Designing a minibinder against MJ0319

The target is the uncharacterized protein MJ0319 from Methanocaldococcus jannaschii.

Target sequence: MNGIRRIVLDILKPHEPKITDMALKLTSLSNIDGVNITVYEIDKETENVKVTIEGNNLDFDEIQEIIESLGGTIHSIDEVVAGKKIIEEVRTPQDRH

Starting binder sequence: MSEDERVRIEDFTIEVPRRELFKAFFDLIRRTLAENDDVSILVKARDGGRELVMHVFDLDRPEGLSKIYRFKVPPGDDQ

The two are predicted to dock like this:
């Protein structure tokens, strides 16, 4: 069982703590191999960030708890990749036909 | 009779907070992986995150896609 391998989240967070603090706390979880955080939009009180988490057998509950402990709210799930073979795009054999 | 489409599409609209929907959604992913050998899953958001589309690929098939689950994400709140 290969589990969840990538989760991409859109998160609304306060300006503090910084994205580097968020990345460090996320990478403290077992099974996370890497985290990328990109600030997408900055408002008066908050920031929207895209968080890409990669690893093996990722545990969303633990990830969510860390994000929420830092004052973040998961606004949307942009992508999840899971399973034995990584598939990153949708193709159907004969979608139109 | 019904040979034009081999992909099962399941639509989900439920009245729950977004946080609970995301939790249930990830539970479905884990269950699907646990109950099926040789599957892969790709989830993509649509409509600015208001819909989650889970694609299930059966790796025993050449081009694989066997099910699509669509979840409406309520605009509900800012949690």
């Amino acid at each position: 069982m290969n589990g969840i391998r990538r989760i991409v989240l859109d998160i609304l967070k306060p300006h503090e703590p910084k994205i580097t603090d968020m990345a460090l706390k996320l990478t403290s979880l077992s099974n996370i191999d890497g985290v990328n955080i990109t600030v997408y939009e900055i408002d008066k009180e908050t920031e929207n960030v895209k968080v890409t988490i990669e690893g093996n057998n990722l545990d969303f509950d633990e990830i969510q708890e860390i994000i929420e402990s830092l004052g973040g709210t998961i606004h949307s799930i942009d992508e999840v990749v899971a399973g034995k073979k990584i598939i990153e795009e949708v193709r159907t054999p004969q979608d139109r036909h | 009779m019904s040979e034009d489409e081999r992909v099962r599409i399941e639509d989900f609209t439920i009245e729950v907070p977004r946080r609970e929907l995301f939790k249930a959604f990830f539970d479905l992913i884990r269950r699907t992986l646990a109950e099926n050998d040789d599957v892969s899953i790709l989830v993509k958001a649509r409509d600015g995150g208001r819909e989650l589309v889970m694609h299930v690929f059966d790796l025993d098939r050449p081009e694989g896609l066997s099910k699509i689950y669509r979840f409406k994400v309520p605009p509900g709140d800012d949690q």

All structures and rankings here come from computed predictions, not from measurements.

What does D4->S + R31->K + E63->D do to the starting binder, our first parent sequence?

Prediction: The design ranks about the same, so the parent sequence stays. Binder positions 4 and 63 lie in loops and position 31 in the first helix. None keeps a consistent contact with the target before or after, which probably explains the indifference.

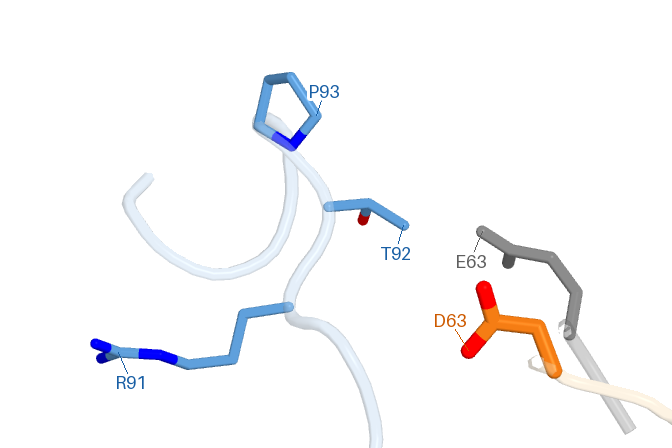
Binder substitution E63->D, with the old side chain in gray, the new one in orange, and target R91, T92 and P93 in blue. Dashes in these pictures mark polar contacts in a single prediction; the description keeps to bonds found in a majority of the models.

How does R31->K + L52->N + E63->D compare?

Prediction: Predicted affinity is essentially unchanged, and nothing is carried forward. In the binder's third strand, L52 rests against target I77, whereas N52 hydrogen-bonds to that residue's backbone. Binder D63 also forms a salt bridge with target R96, though the same substitution made none in the previous design.

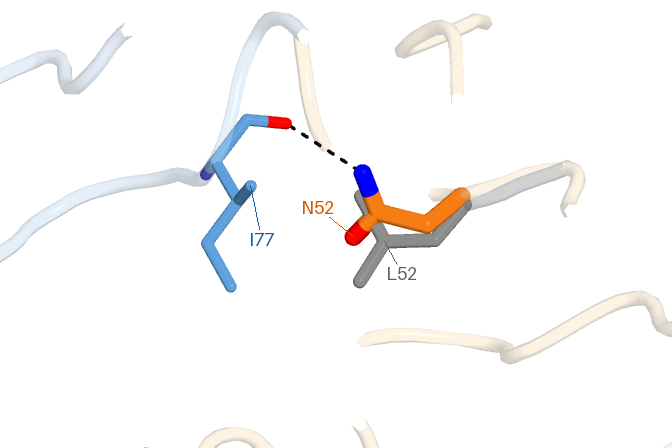
Binder substitution L52->N with target I77.

What happens with V43->F + L59->K + E63->F?

Prediction: The modelled interface deteriorates sharply, and the design is dropped. In the binder's second strand, F43 keeps valine's backbone hydrogen bond to target V80 but also presses against target I77 and E79. The binder shifts, and its R19 loses a salt bridge to target E68. Binder loop position 59 also lets go of target K85. The bulky ring may force the shift, though its effect is not isolated.

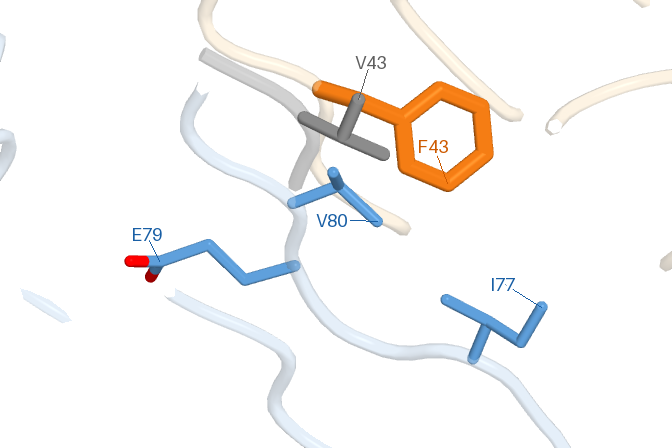
Binder substitution V43->F with target I77, E79 and V80.

Where does V39->E + H55->M + D78->T rank?

Prediction: It ranks lower, and the parent sequence stands. In the binder's strands, M55 meets target V90 as histidine did, and position 39 still only grazes target G83 and K84. Binder T78 has no lasting contact. Nearby, binder D38 loses its salt bridge to target K84, but the substituted residues' own contacts do not explain the decline.

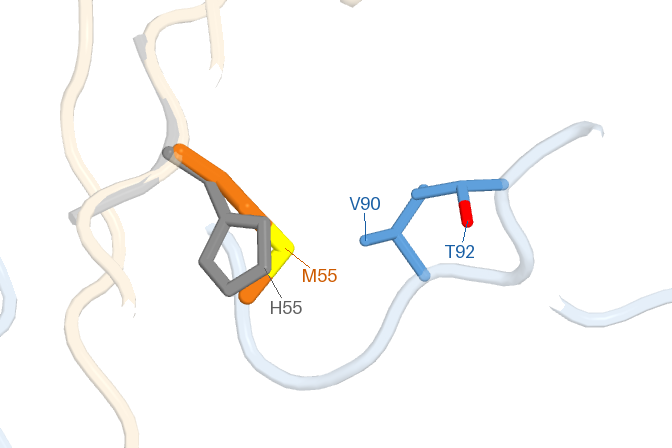
Binder substitution H55->M with target V90 and T92.

What about D4->S + S40->A + F57->Y?

Prediction: Predicted affinity is slightly higher, and this becomes the parent sequence. In the binder's second strand, A40 trades serine's hydrogen bond to the target K85 backbone for packing against that residue. In the third strand, Y57 stays against target I87 and swaps contact with target V90 for R91, hydrogen-bonding to its backbone. Tyrosine's added hydroxyl may help, but the gain belongs to the whole set.

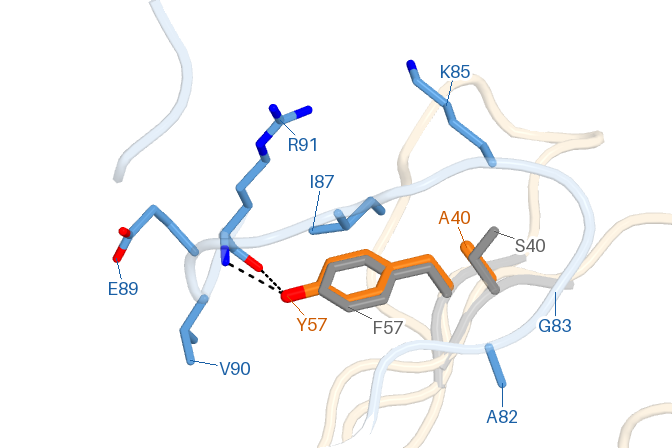
Binder substitutions S40->A + F57->Y with target residues including K85, I87, V90 and R91.

How does the binder respond to E3->S + H55->T + L59->A?

Prediction: The modelled interaction gets weaker, so these substitutions are left behind. Binder T55 no longer reaches target V90, A59 touches target K84 instead of K85, and loop residue S3 loses a faint contact with target Q94. All three side chains shrink, which plausibly leaves this surface less well covered.

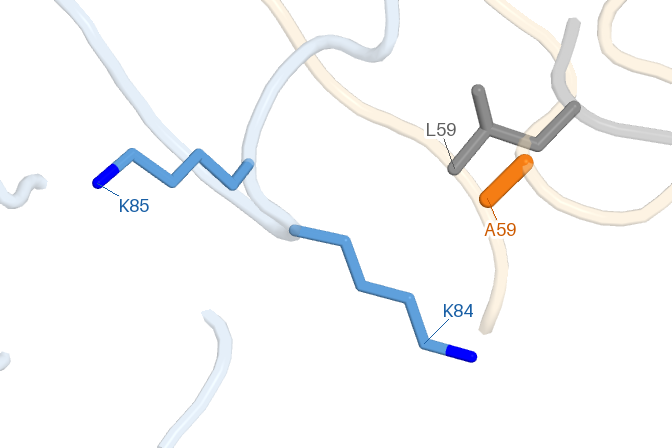
Binder substitution L59->A with target K84 and K85.

What follows from R18->K + D37->P + A40->S?

Prediction: The ranking holds level, and the parent sequence is retained. Binder K18, in the first helix, hydrogen-bonds to the target H75 backbone as arginine did, while loop position 37 stays at the fringe. Binder S40 regains its hydrogen bond to the target K85 backbone, and the result suggests that serine and alanine serve similarly here.

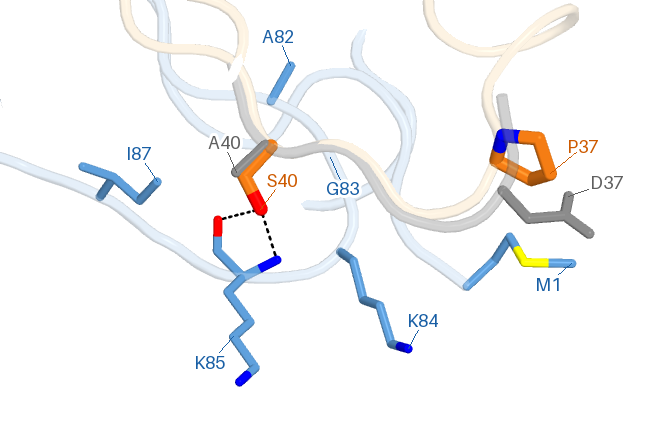
Binder substitutions A40->S + D37->P with target residues including M1, K84, K85 and I87.

How does F25->L + D37->P + H55->Y fare?

Prediction: This is a slightly better predicted binder and takes over as the parent sequence. The contacts do not show why. In the binder's helix, L25 only brushes target I77, where phenylalanine sat firmly. Binder Y55 lacks histidine's steady contact with target V90 in this model, and P37 remains marginal.

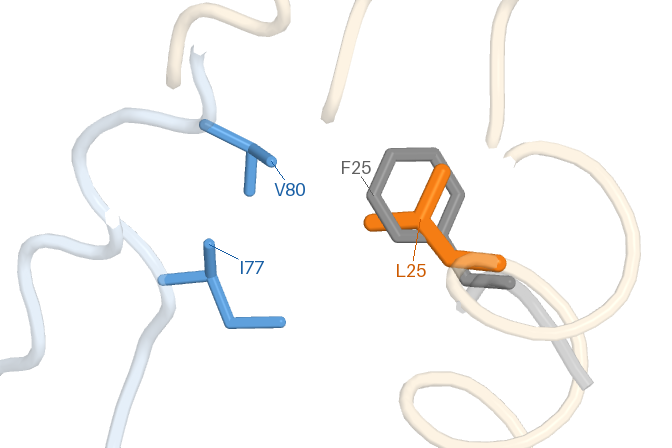
Binder substitution F25->L with target I77 and V80.

What is the effect of L33->Q + V43->W + L59->Y?

Prediction: Predicted affinity is far lower, and the design is set aside. Binder W43 spreads across target I77 through V80, the pose moves, and binder R19 again loses its salt bridge to target E68. The binder's helix residue 33 also loses target A82, and its residue 59 loses target K85. Both designs with an aromatic residue at position 43 shift and fall steeply, suggesting there is little room here.

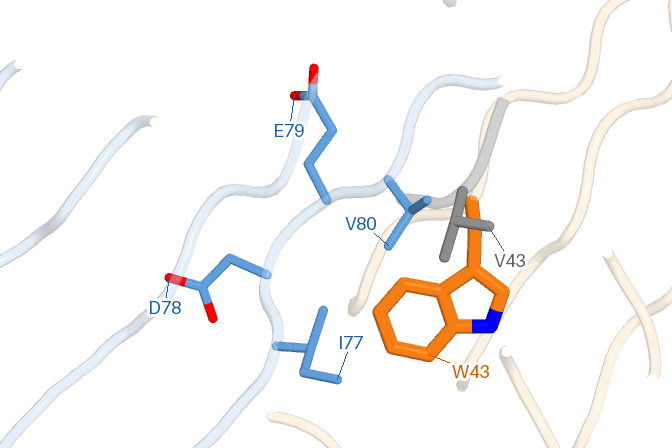
Binder substitution V43->W with target I77, D78, E79 and V80.

Where does T13->I + R19->E + L59->Y land?

Prediction: It ranks lower than the parent sequence and is not kept. Binder E19 hydrogen-bonds to target Q64, but puts a negative charge beside target E68, where arginine made a salt bridge. Repulsion is a likely cost. Binder Y59 also loses target K84, while I13, in the first strand, stays out of the interface.

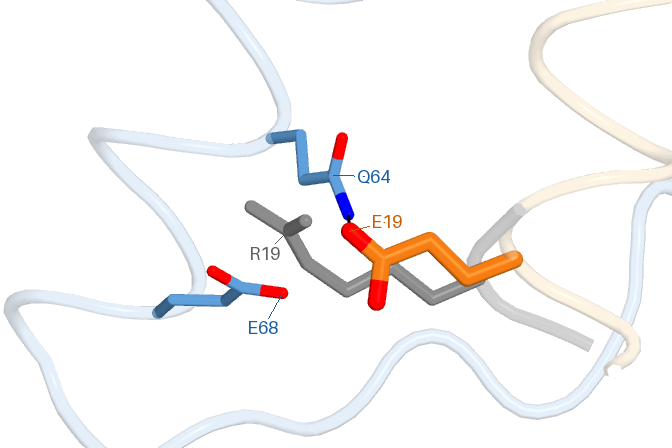
Binder substitution R19->E with target Q64 and E68.

What does R30->D + A45->G + L52->N do?

Prediction: The modelled interface improves, making this the parent sequence. In the binder's second strand, G45 gives up alanine's packing against target D78 but keeps the backbone hydrogen bond. Binder N52 bonds to the target I77 backbone, and helix residue D30 lightly touches target I4. Since L52->N appeared earlier in a neutral design, the gain may depend on the other substitutions or on the combination. It comes despite binder R19 losing its salt bridge to target E68, so that bridge seems dispensable.

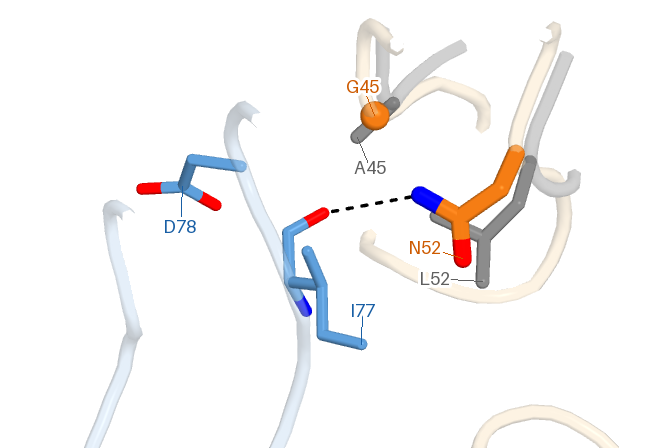
Binder substitutions A45->G + L52->N with target I77 and D78.

How does F22->R + D30->E + N52->F compare?

Prediction: The modelled interaction is about as strong, and the parent sequence stays. In the binder's helix, R22 still lies against target F60, I74 and I77, and adds hydrogen bonds to the target backbone at I74 and H75. Arginine's long hydrocarbon stem may stand in for the ring. Binder F52 exchanges a hydrogen bond for nonpolar contact with target I77, and E30 has no stable partner.

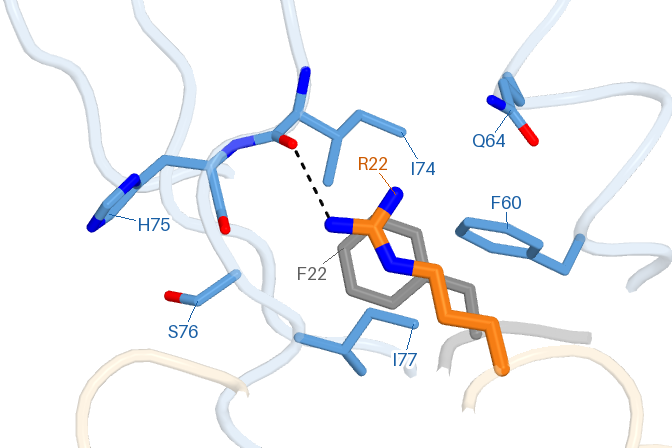
Binder substitution F22->R with target residues including F60, I74, H75 and I77.

And what about I9->V + F22->P + N52->L?

Prediction: Predicted affinity hardly moves, so nothing is adopted. Binder P22 keeps target F60 and I77 but loses I74 and S76. Binder loop residue V9 loses target P93, and L52 leans on target I77. Proline usually strains a helix, and the contacts do not explain why it is tolerated.

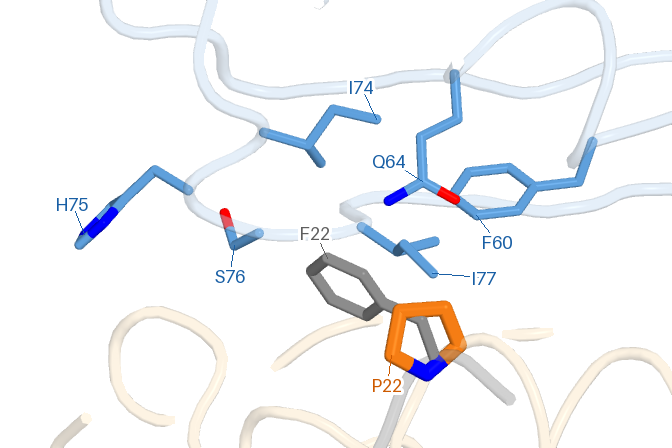
Binder substitution F22->P with target residues including F60, I74, S76 and I77.

What comes of K44->R + N52->L + D78->E?

Prediction: The result is a poorer predicted binder, and the parent sequence remains. In the binder's second strand, R44 preserves the salt bridge to target E79 and adds a hydrogen bond to the target E88 backbone. Binder L52 gives up the bond to target I77, and loop residue E78 skims target H75. With N52->L tolerated in the previous design, the contacts offer no clear cause.

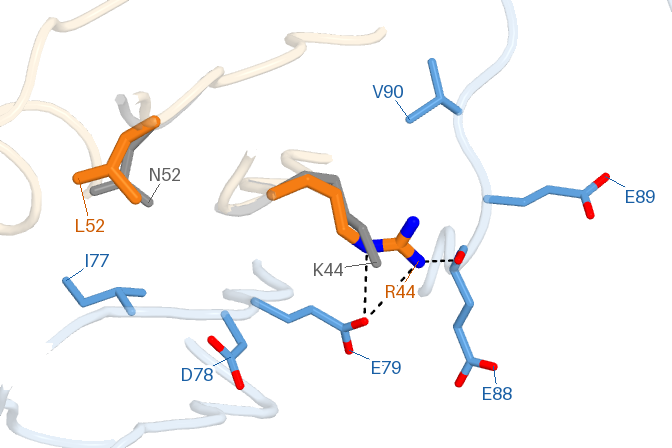
Binder substitutions K44->R + N52->L with target residues including I77, E79 and E88.

The best design overall ranks far higher than the start and has a confidently predicted interface. It carries D4->S + F25->L + R30->D + D37->P + S40->A + A45->G + L52->N + H55->Y + F57->Y.

Final binder sequence: MSESERVRIEDFTIEVPRRELFKALFDLIDRTLAENPDVAILVKGRDGGRENVMYVYDLDRPEGLSKIYRFKVPPGDDQ

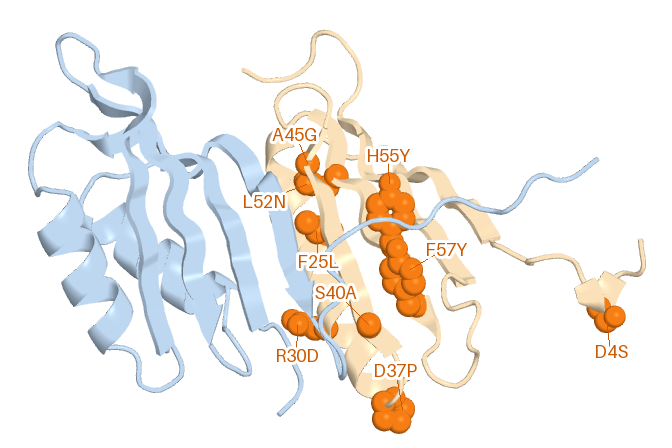
The final complex, with the target in pale blue, the binder in pale orange, and side chains that differ from the start as orange spheres.

The predictions favor a binder that pairs a strand with this target, through backbone hydrogen bonds from binder positions 39, 41, 43 and 45 to target K84, A82, V80 and D78. Compact side chains suit several sites on that strand: alanine or serine at 40, valine at 43, and glycine or alanine at 45. Binder D38 and K44 supply opposite charges to target K84 and E79.

Beside the strand, the favored design presents a hydrophobic helix face, with binder F22, F26, I29 and L33 covering a patch that includes target I4, F60, I77, V80 and A82. Binder Y55, Y57 and L59 lie against target V90, I87, K84 and K85 in the final model, although the Y55 contact varies between models. Binder positions 22 and 52 accept quite different side chains, all of which stay in touch with target I77.

The predictions argue most strongly against a bulky aromatic at binder position 43, and also against a negative charge at 19 or shortening 55 and 59 together. Each of these cautions is inferred from designs carrying several substitutions at once.